Student: The target is a bacterial addiction module toxin of the HicA family.

Target sequence: MKSISGKDLCRILEKKGWLLKKIHGSHHVYMKSGRTERISVPVHGNKDLKAGMLKAIMKIAEIEESEL

Starting nanobody, numbered sequentially along the chain: EVQLLESGGGLVQAGDSLRLSCAASGRTSRIAIMGWFRQAPGKEREFVAAIGVYTEYPYYADSVKGRFTISRDNAKNTVYLQMNSLKPEDTAIYYCAAIRANYIGNTRVPSSYDYWGQGTQVTVSS

Here is the predicted structure of the unmutated complex.
């Protein structure tokens, strides 16, 4: 699986209709109209996300590997 | 506090282009969203465009999609609105606005914005 940063994932989330609702510390929190899930993405400059967290978020947000 | 200063407005003919700038100063590190609204005579202030400070992902009102482009210069804390193919109905006072990172409501409504500039007039004649 391709690895990406939290900042890059946030941009993909926005392309998929998720909207930034707050920034708490390093975490950017996203929600989408009609969904109950809350996605919290740690953003540390260009540092890549851990694979487990990236995979979990992609499942919730319905992000395909080709969109990375 | 945060101060927003718009510039670049003016009088142009239909079909012309203008570029608006909004410079942010003060405690800008807590700004998450910057955007543009406009108010035509006798109408409510309406959403034009917004951009995420961190993602630089743009959002547009349907009426301006394909004609207007919002962008950001991180180094200068400045947001731009490139307005192409201007129409008389684009005539309005254009306001820069910003949302703090702690509470980001609906970015398309004025009540969600914490800071506002004084506005810059754009007039498009036929």
């Amino acid at each position: 699986m391709k690895s990406i940063s939290g900042k890059d994932l946030c941009r993909i989330l926005e392309k998929k209709g998720w909207l930034l609702k707050k920034i708490h510390g390093s975490h950017h929190v996203y929600m989408k109209s009609g969904r109950t899930e809350r996605i919290s993405v740690p953003v540390h400059g260009n540092k890549d996300l851990k694979a487990g967290m990236l995979k979990a978020i992609m499942k919730i947000a319905e992000i395909e590997e080709s969109e990375l | 506090e945060v101060q927003l200063l718009e510039s670049g407005g003016g009088l142009v003919q239909a079909g012309d282009s203008l570029r608006l700038s909004c410079a942010a100063s003060g405690r800008t590190s807590r700004i998450a969203i910057m955007g543009w609204f406009r108010q035509a005579p006798g109408k409510e202030r309406e959403f034009v465009a917004a951009i995420g400070v961190y993602t630089e992902y743009p959002y547009y009102a349907d009426s301006v999609k394909g004609r207007f482009t919002i962008s950001r210069d991180n180094a200068k804390n400045t947001v731009y609105l490139q307005m192409n193919s201007l129409k008389p109905e684009d005539t309005a006072i254009y306001y820069c606005a910003a949302i703090r990172a702690n509470y980001i409501g609906n970015t398309r409504v004025p009540s969600s914005y914490d800071y506002w500039g004084q506005g810059t007039q754009v007039t498009v004649s036929s």

Tutor: The structures and effects discussed here are a model's predictions, plausible but never checked by measurement.

Student: The first round makes two replacements in the binder: T to P at position 55 in CDR2, and Y to R at position 103 in CDR3. T55 lies against the target's helical C10, R11 and E14, hydrogen bonding to E14 and, through backbone, to R11. Y103 only grazes the target's K21. Is predicted binding stronger or weaker?

Tutor: Much weaker. The model finds no reliable binding position. Proline lacks threonine's hydroxyl and backbone NH, and arginine brings positive charge near a lysine, so either could be responsible.

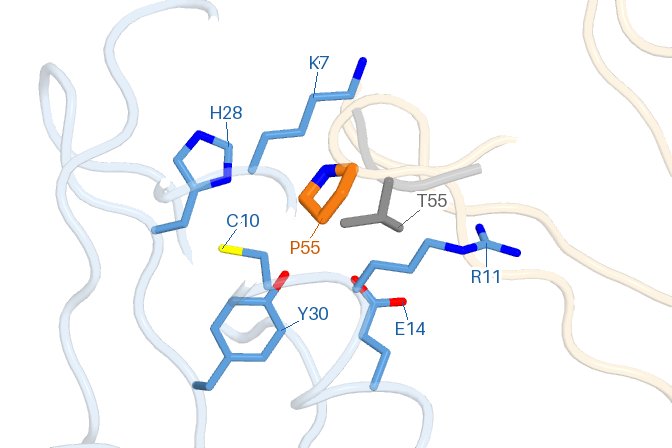
T to P at position 55, overlaid on the earlier pose near the target's C10, R11 and E14, with old side chains gray, new ones orange and target residues blue. The close-ups each come from a single predicted structure, whose polar contacts are dashed; the text goes by what most predictions agree on, which may be fewer bonds.

Student: Next come R to I at position 30 in CDR1 and D to N at position 114 in CDR3. Neither old residue touches the target consistently. Does predicted binding drop?

Tutor: No, it climbs, and this becomes the working design. The new residues make no lasting contact either, so the contacts don't explain the gain.

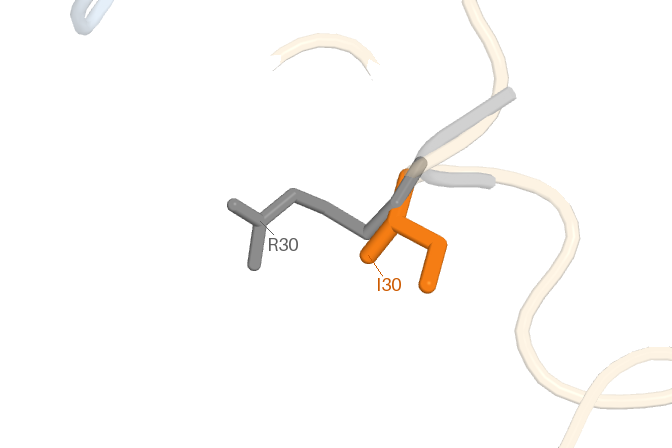
R to I at position 30, with no target residue near enough to show.

Student: Binder Y59, in CDR2, hydrogen bonds to the target's E14 and rests on L19. What is the predicted effect of Y to S at position 59?

Tutor: Negative, and strongly so. S59 loses touch with the target, and binder T55 stops packing on E14. New contacts, from binder E56 to K7 and binder I104 to K22, don't compensate. Serine keeps a hydroxyl but is probably too short to deliver it to E14.

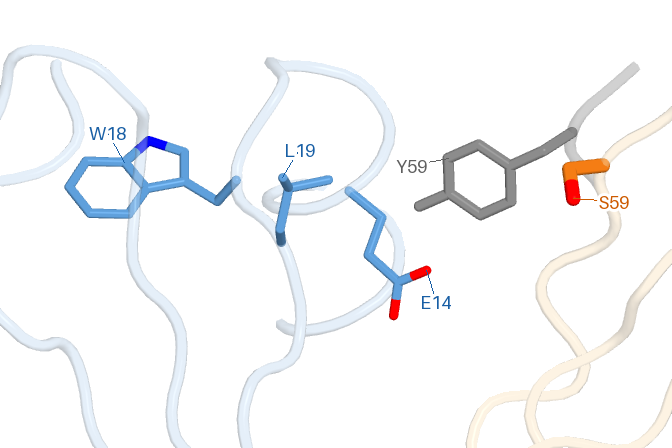
Y to S at position 59, beside the target's E14, W18 and L19.

Student: Are Y to Q at position 54 and T to Q at position 55 expected to increase affinity? Y54, in CDR2, packs on the target's strand residues I23 and H28, while T55 holds the helix.

Tutor: No, a large decrease is expected, with no dependable pose. Losing a flat ring and lengthening its compact neighbor could each spoil the fit.

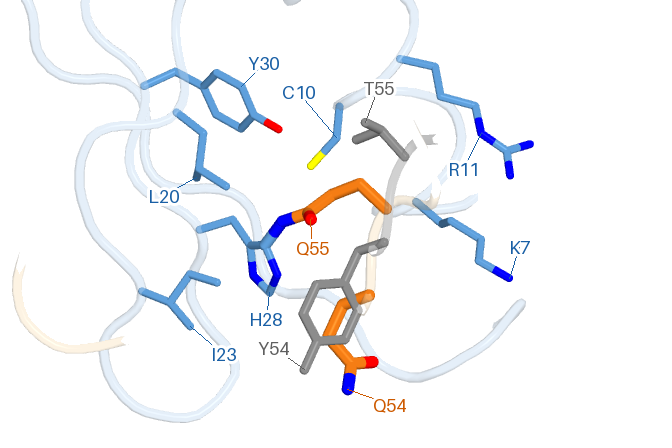
Y to Q at position 54 and T to Q at position 55, near the target's C10, R11, I23 and H28.

Student: Binder Y57, in CDR2, lies across the target's R11, E14 and K15, and Y59 bonds to E14. Choose a predicted label for Y to W at position 57 with Y to F at position 59: beneficial, detrimental or neutral.

Tutor: Highly detrimental. The complex no longer settles into a clear arrangement. Both positions stay aromatic, but tryptophan is bulkier and phenylalanine has no hydroxyl to offer E14. Their shares of the loss can't be separated.

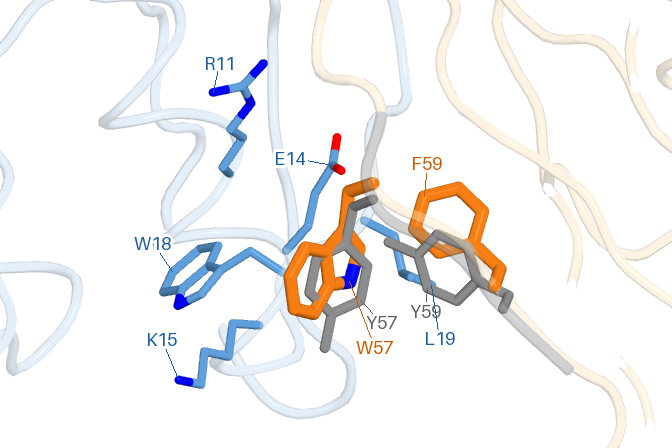
Y to W at position 57 and Y to F at position 59, by the target's R11, E14, K15 and L19.

Student: Take Y to A at position 54 alone, where the ring covers the target's I23 and H28. Is the variant predicted to bind more strongly or weakly than the working design?

Tutor: Far more weakly. A54 still touches H28 but loses I23. Binder T55 also gives up its hydrogen bond and packing with E14, although binder E56 gains a salt bridge to K7. The ring probably both buries I23 and steadies the loop.

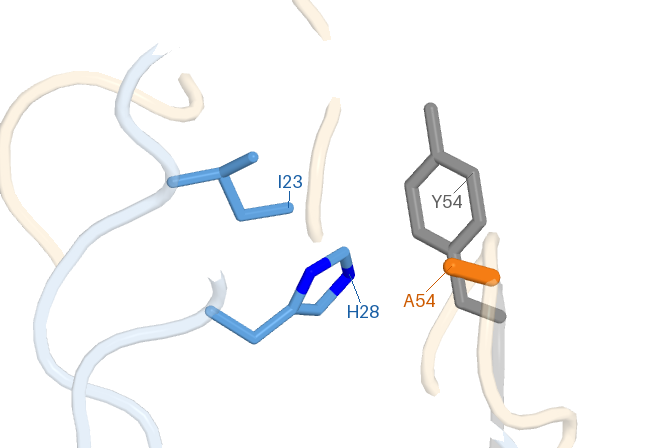
Y to A at position 54, facing the target's I23 and H28.

Student: This round has T to W at position 55, against the helix, and I to R at position 104 in CDR3. I104 packs on the target's L20 and K21 and bonds backbone to backbone with K21. Does modelled binding fall?

Tutor: Yes, steeply, and no convincing pose remains. Tryptophan may crowd the helix, while arginine puts positive charge where a hydrophobic side chain meets a lysine-rich strand.

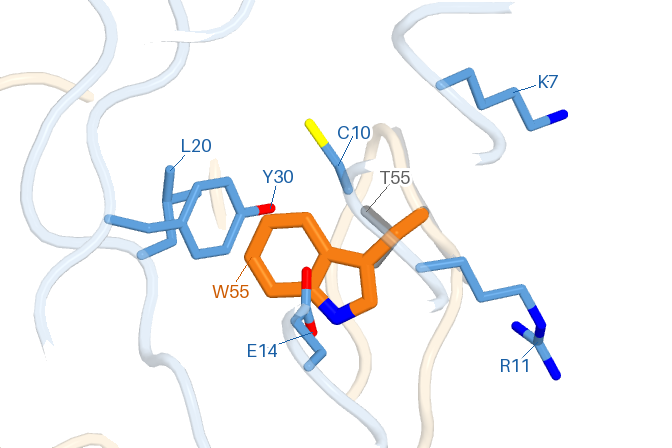
T to W at position 55, overlaid on the earlier pose near the target's C10, R11 and E14.

Student: What is the computed effect of Y to E at position 57 plus A to W at position 101? Y57 covers the target's R11, E14 and K15. A101, in CDR3, touches the target's I23 and pairs with its backbone.

Tutor: Sharply negative, with the binder's placement left uncertain. Glutamate removes a ring and brings like charge near E14, and tryptophan may be too large to let the backbones meet.

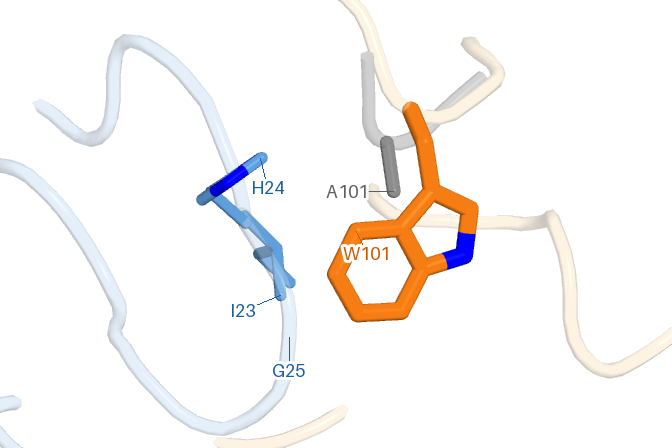
A to W at position 101, overlaid on the earlier pose beside the target's I23, H24 and G25.

Student: Should we expect higher affinity from Y to L at position 57 with Y to F at position 59? These are the tyrosines on the target's helix and L19.

Tutor: No, much lower, and again there is no trustworthy pose. Hydrophobic character alone seems insufficient here. Both pairings with F59 fare badly, which points toward its missing hydroxyl without isolating it.

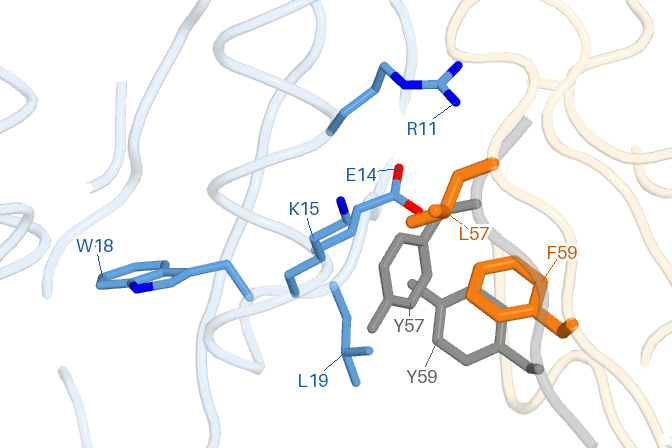
Y to L at position 57 and Y to F at position 59, near the target's R11, E14, K15 and L19.

Student: How would you label Y to D at position 57 with G to Y at position 105? Y57 rests on the helix, and G105, in CDR3, has no regular target contact.

Tutor: Very detrimental in the prediction, which yields no settled complex. Aspartate cannot cover the helix as a ring does, and replacing glycine might also restrict CDR3's shape.

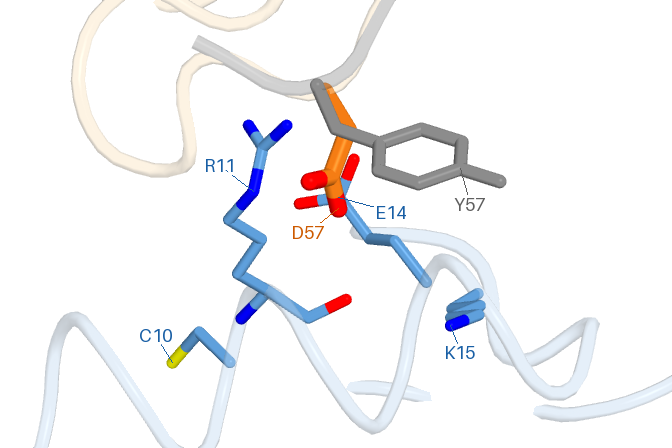
Y to D at position 57, overlaid on the earlier pose by the target's R11, E14 and K15.

Student: Now Y to N at position 54 and A to I at position 101. Both old residues touch the target's I23, and Y54 also meets H28. Stronger or weaker in the model?

Tutor: Considerably weaker. I101 keeps alanine's contacts. N54 packs on H28 and hydrogen bonds to it, but leaves I23. Binder T55 loses its packing on E14, while binder E56 and I104 pick up K7 and K22. The resemblance to A54 suggests the missing ring matters, though I101 may contribute.

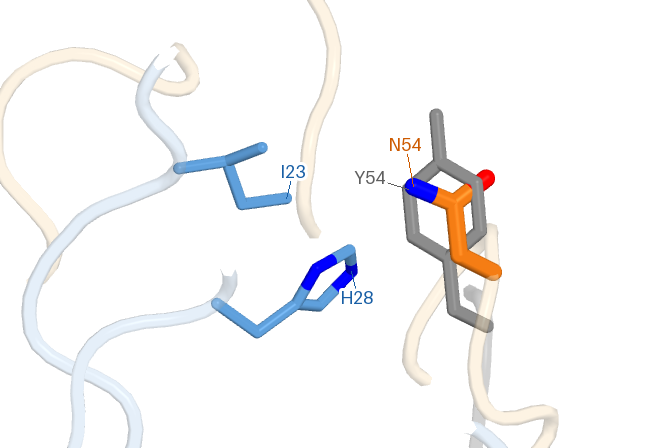
Y to N at position 54, next to the target's I23 and H28.

Student: Consider T to S at position 55. Threonine packs on the target's C10, R11 and E14 and hydrogen bonds to the latter two. Does predicted binding decline?

Tutor: No, it rises, and S55 enters the working design. Serine keeps both hydrogen bonds and the packing on C10, though not on R11 or E14. Binder E56 now packs on K7 and forms a salt bridge with it. Shedding a methyl group may ease a tight fit, but that bridge also appears in poorer variants, so it is no sufficient explanation.

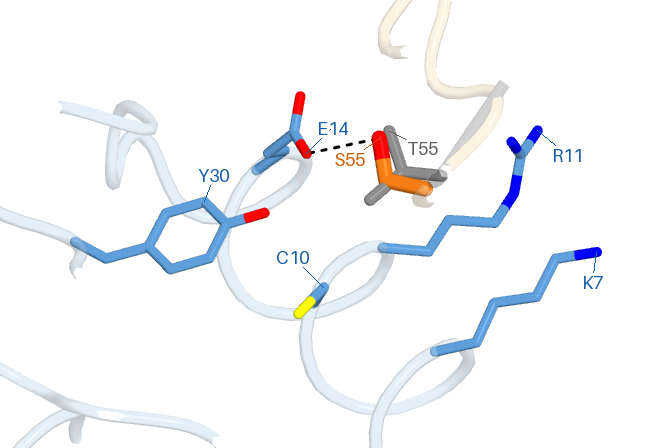
T to S at position 55, among the target's K7, C10, R11 and E14.

Student: What is the predicted effect of G to N at position 52 in CDR2 with N to D at position 102 in CDR3? G52 makes no steady contact, and N102 just brushes the target's K22.

Tutor: Positive, and both are carried forward. N52 packs on the target's E14 and hydrogen bonds to E14 and Y30. Binder S55 regains packing on R11, while E56 loses its packing on K7 but keeps the salt bridge. D102 still only brushes K22. The new hydrogen bonds are a plausible cause, though aspartate's charge near lysine could also help.

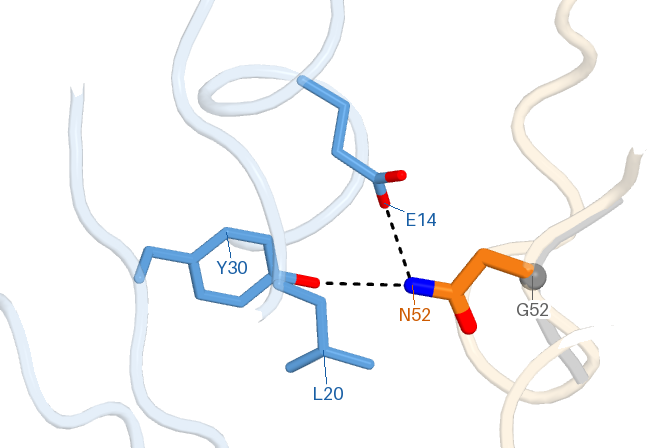
G to N at position 52, with the target's E14, L20 and Y30.

Student: Is an affinity gain expected from Y to R at position 57 with Y to L at position 59? Y57 spans the target's R11, E14 and K15, while Y59 bonds to E14 and now packs on both E14 and L19.

Tutor: No, a large loss is expected. R57 keeps E14 and K15 but loses R11, L59 makes no sustained contact, and binder N52 loses its bond to Y30. The network around E14 probably relies on at least one of these tyrosines.

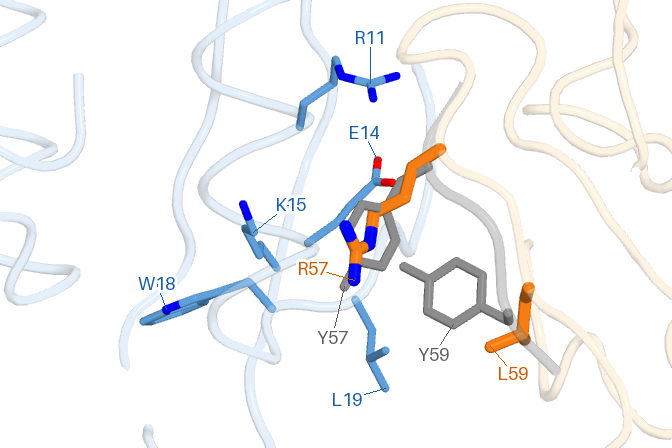
Y to R at position 57 and Y to L at position 59, opposite the target's R11, E14, K15 and L19.

Student: Which predicted label fits Y to F at position 54, the residue lying on the target's I23 and H28?

Tutor: Neutral, so the working design keeps Y54. F54 packs on the same two residues. Set beside the alanine result, this suggests that the ring does the work and the hydroxyl is dispensable.

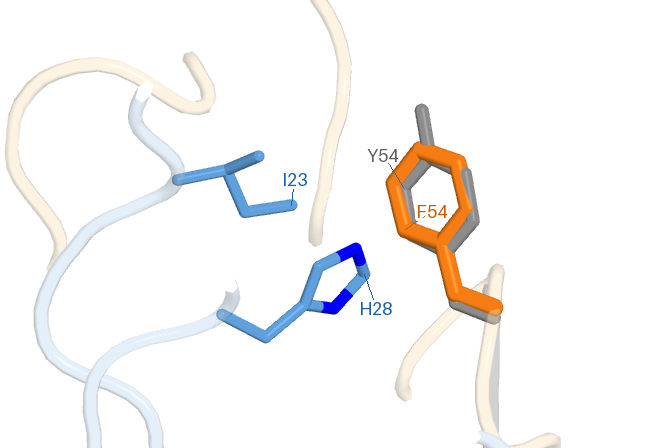
Y to F at position 54, against the target's I23 and H28.

Student: And Y to D at position 57 by itself, taking the ring off the target's R11, E14 and K15? Is the modelled binding stronger or weaker?

Tutor: Much weaker, with no credible pose, so this replacement is damaging even without Y105. An acid might seem suited to R11 and K15, but E14 lies between them, and broad packing along these long side chains probably matters more.

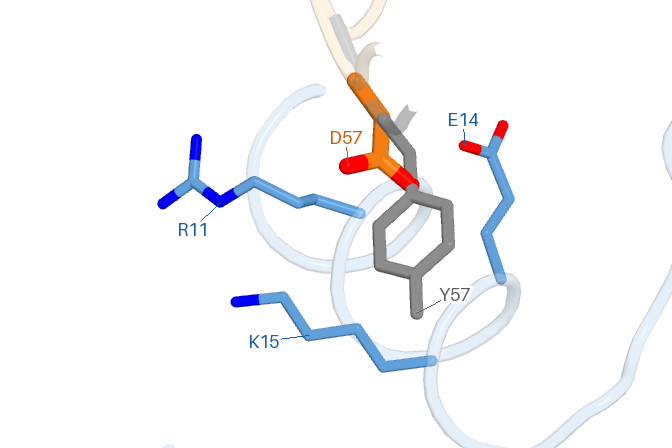
Y to D at position 57, near the target's R11, E14 and K15.

Student: Next are S to W at position 55 and E to D at position 56, both in CDR2. S55 touches the target's C10 and R11 and bonds to R11 and E14. E56 has the salt bridge to K7 and a backbone hydrogen bond to R11. Does computed binding drop?

Tutor: Yes, heavily, and the model cannot place the binder with confidence. Tryptophan is probably too bulky for a spot that favors serine, and the shorter aspartate may struggle to reach K7.

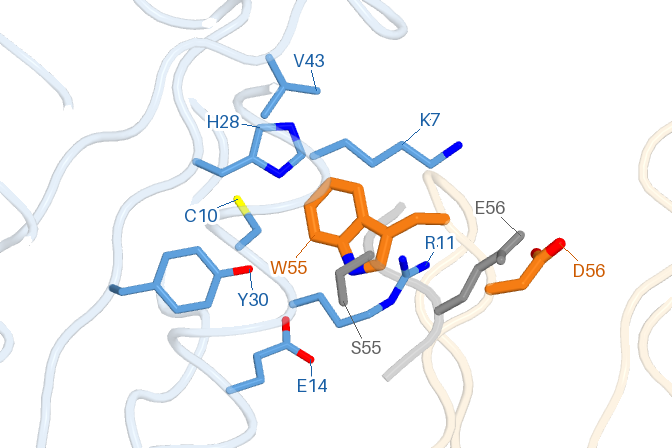
S to W at position 55 and E to D at position 56, around the target's K7, C10, R11 and E14.

Student: What is the predicted effect of N to F at position 52 with E to D at position 56? N52 bonds to the target's E14 and Y30, and E56 engages K7 and R11.

Tutor: Strongly negative, with no well-defined complex. Phenylalanine cannot make asparagine's side-chain hydrogen bonds and needs more room. D56 is never tested alone, so its role stays uncertain.

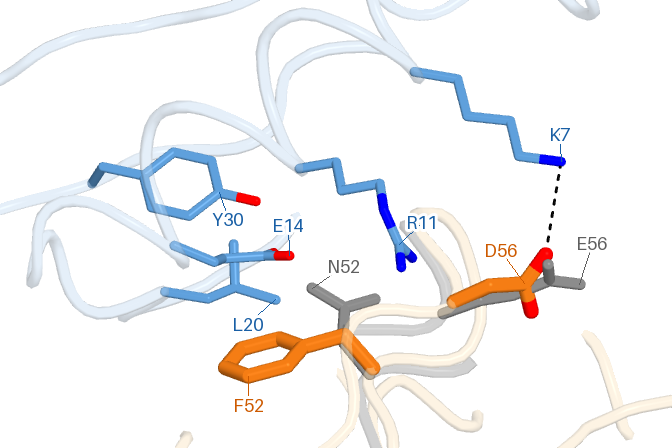
N to F at position 52 and E to D at position 56, near the target's K7, R11, E14 and Y30.

Student: Binder A32, in CDR1, lightly touches the target's L20 and I23. Is A to M at position 32 expected to raise affinity?

Tutor: No, a large decrease is expected. M32 packs on L20, K22 and I23, so the added contacts don't account for the loss. Perhaps the longer side chain strains the fit.

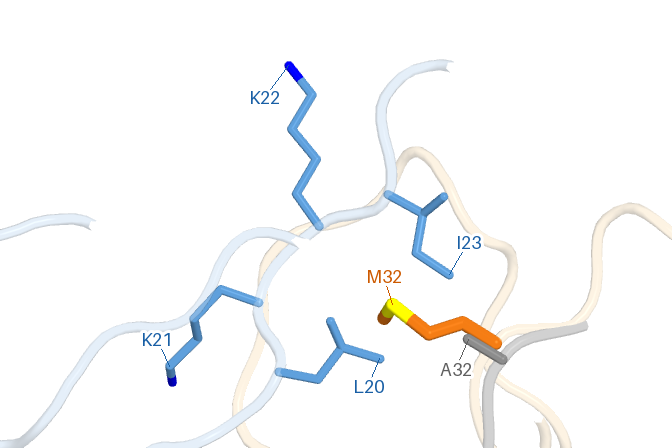
A to M at position 32, beside the target's L20, K21, K22 and I23.

Student: Which design comes out best overall?

Tutor: The working design with I30, N52, S55, D102 and N114. It has a confidently modelled interface and is predicted to bind far better than the start.

Its sequence is: EVQLLESGGGLVQAGDSLRLSCAASGRTSIIAIMGWFRQAPGKEREFVAAINVYSEYPYYADSVKGRFTISRDNAKNTVYLQMNSLKPEDTAIYYCAAIRADYIGNTRVPSSYNYWGQGTQVTVSS

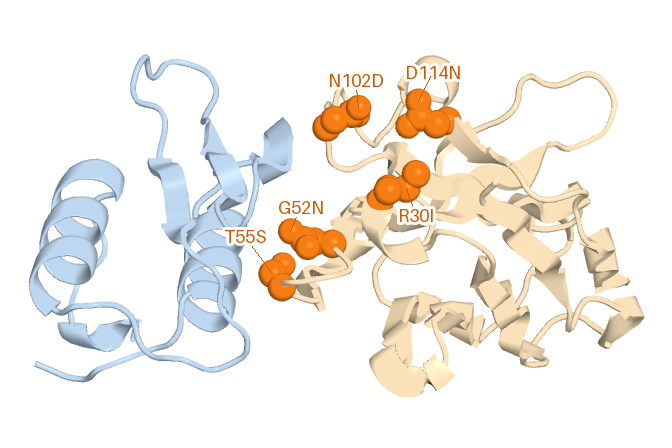
The whole final complex, with the target pale blue, the binder pale orange and side chains that differ from the start as orange spheres.

Student: What does this target want from a binder?

Tutor: The predictions favor a CDR2 fitted closely to the target's helix, with hydrogen bonds converging on E14 from binder N52, S55 and Y59. That means a compact amide at 52, a small hydroxyl side chain at 55 and tyrosine's reach at 59. Tyrosine at 57 covers R11, E14 and K15, and glutamate at 56 pairs with K7. Position 54 needs a ring over I23 and H28, either Y or F.

In CDR3, small A101 and hydrophobic I104 pair with the strand backbone at the target's I23 and K21, though neither is tested alone. The predictions argue against shrinking the three CDR2 tyrosines, placing an acid at 57 or lengthening A32. Less certainly, since they come only in paired replacements, large side chains at 52, 55 and 101 and positive charges at 103 and 104 are best avoided too.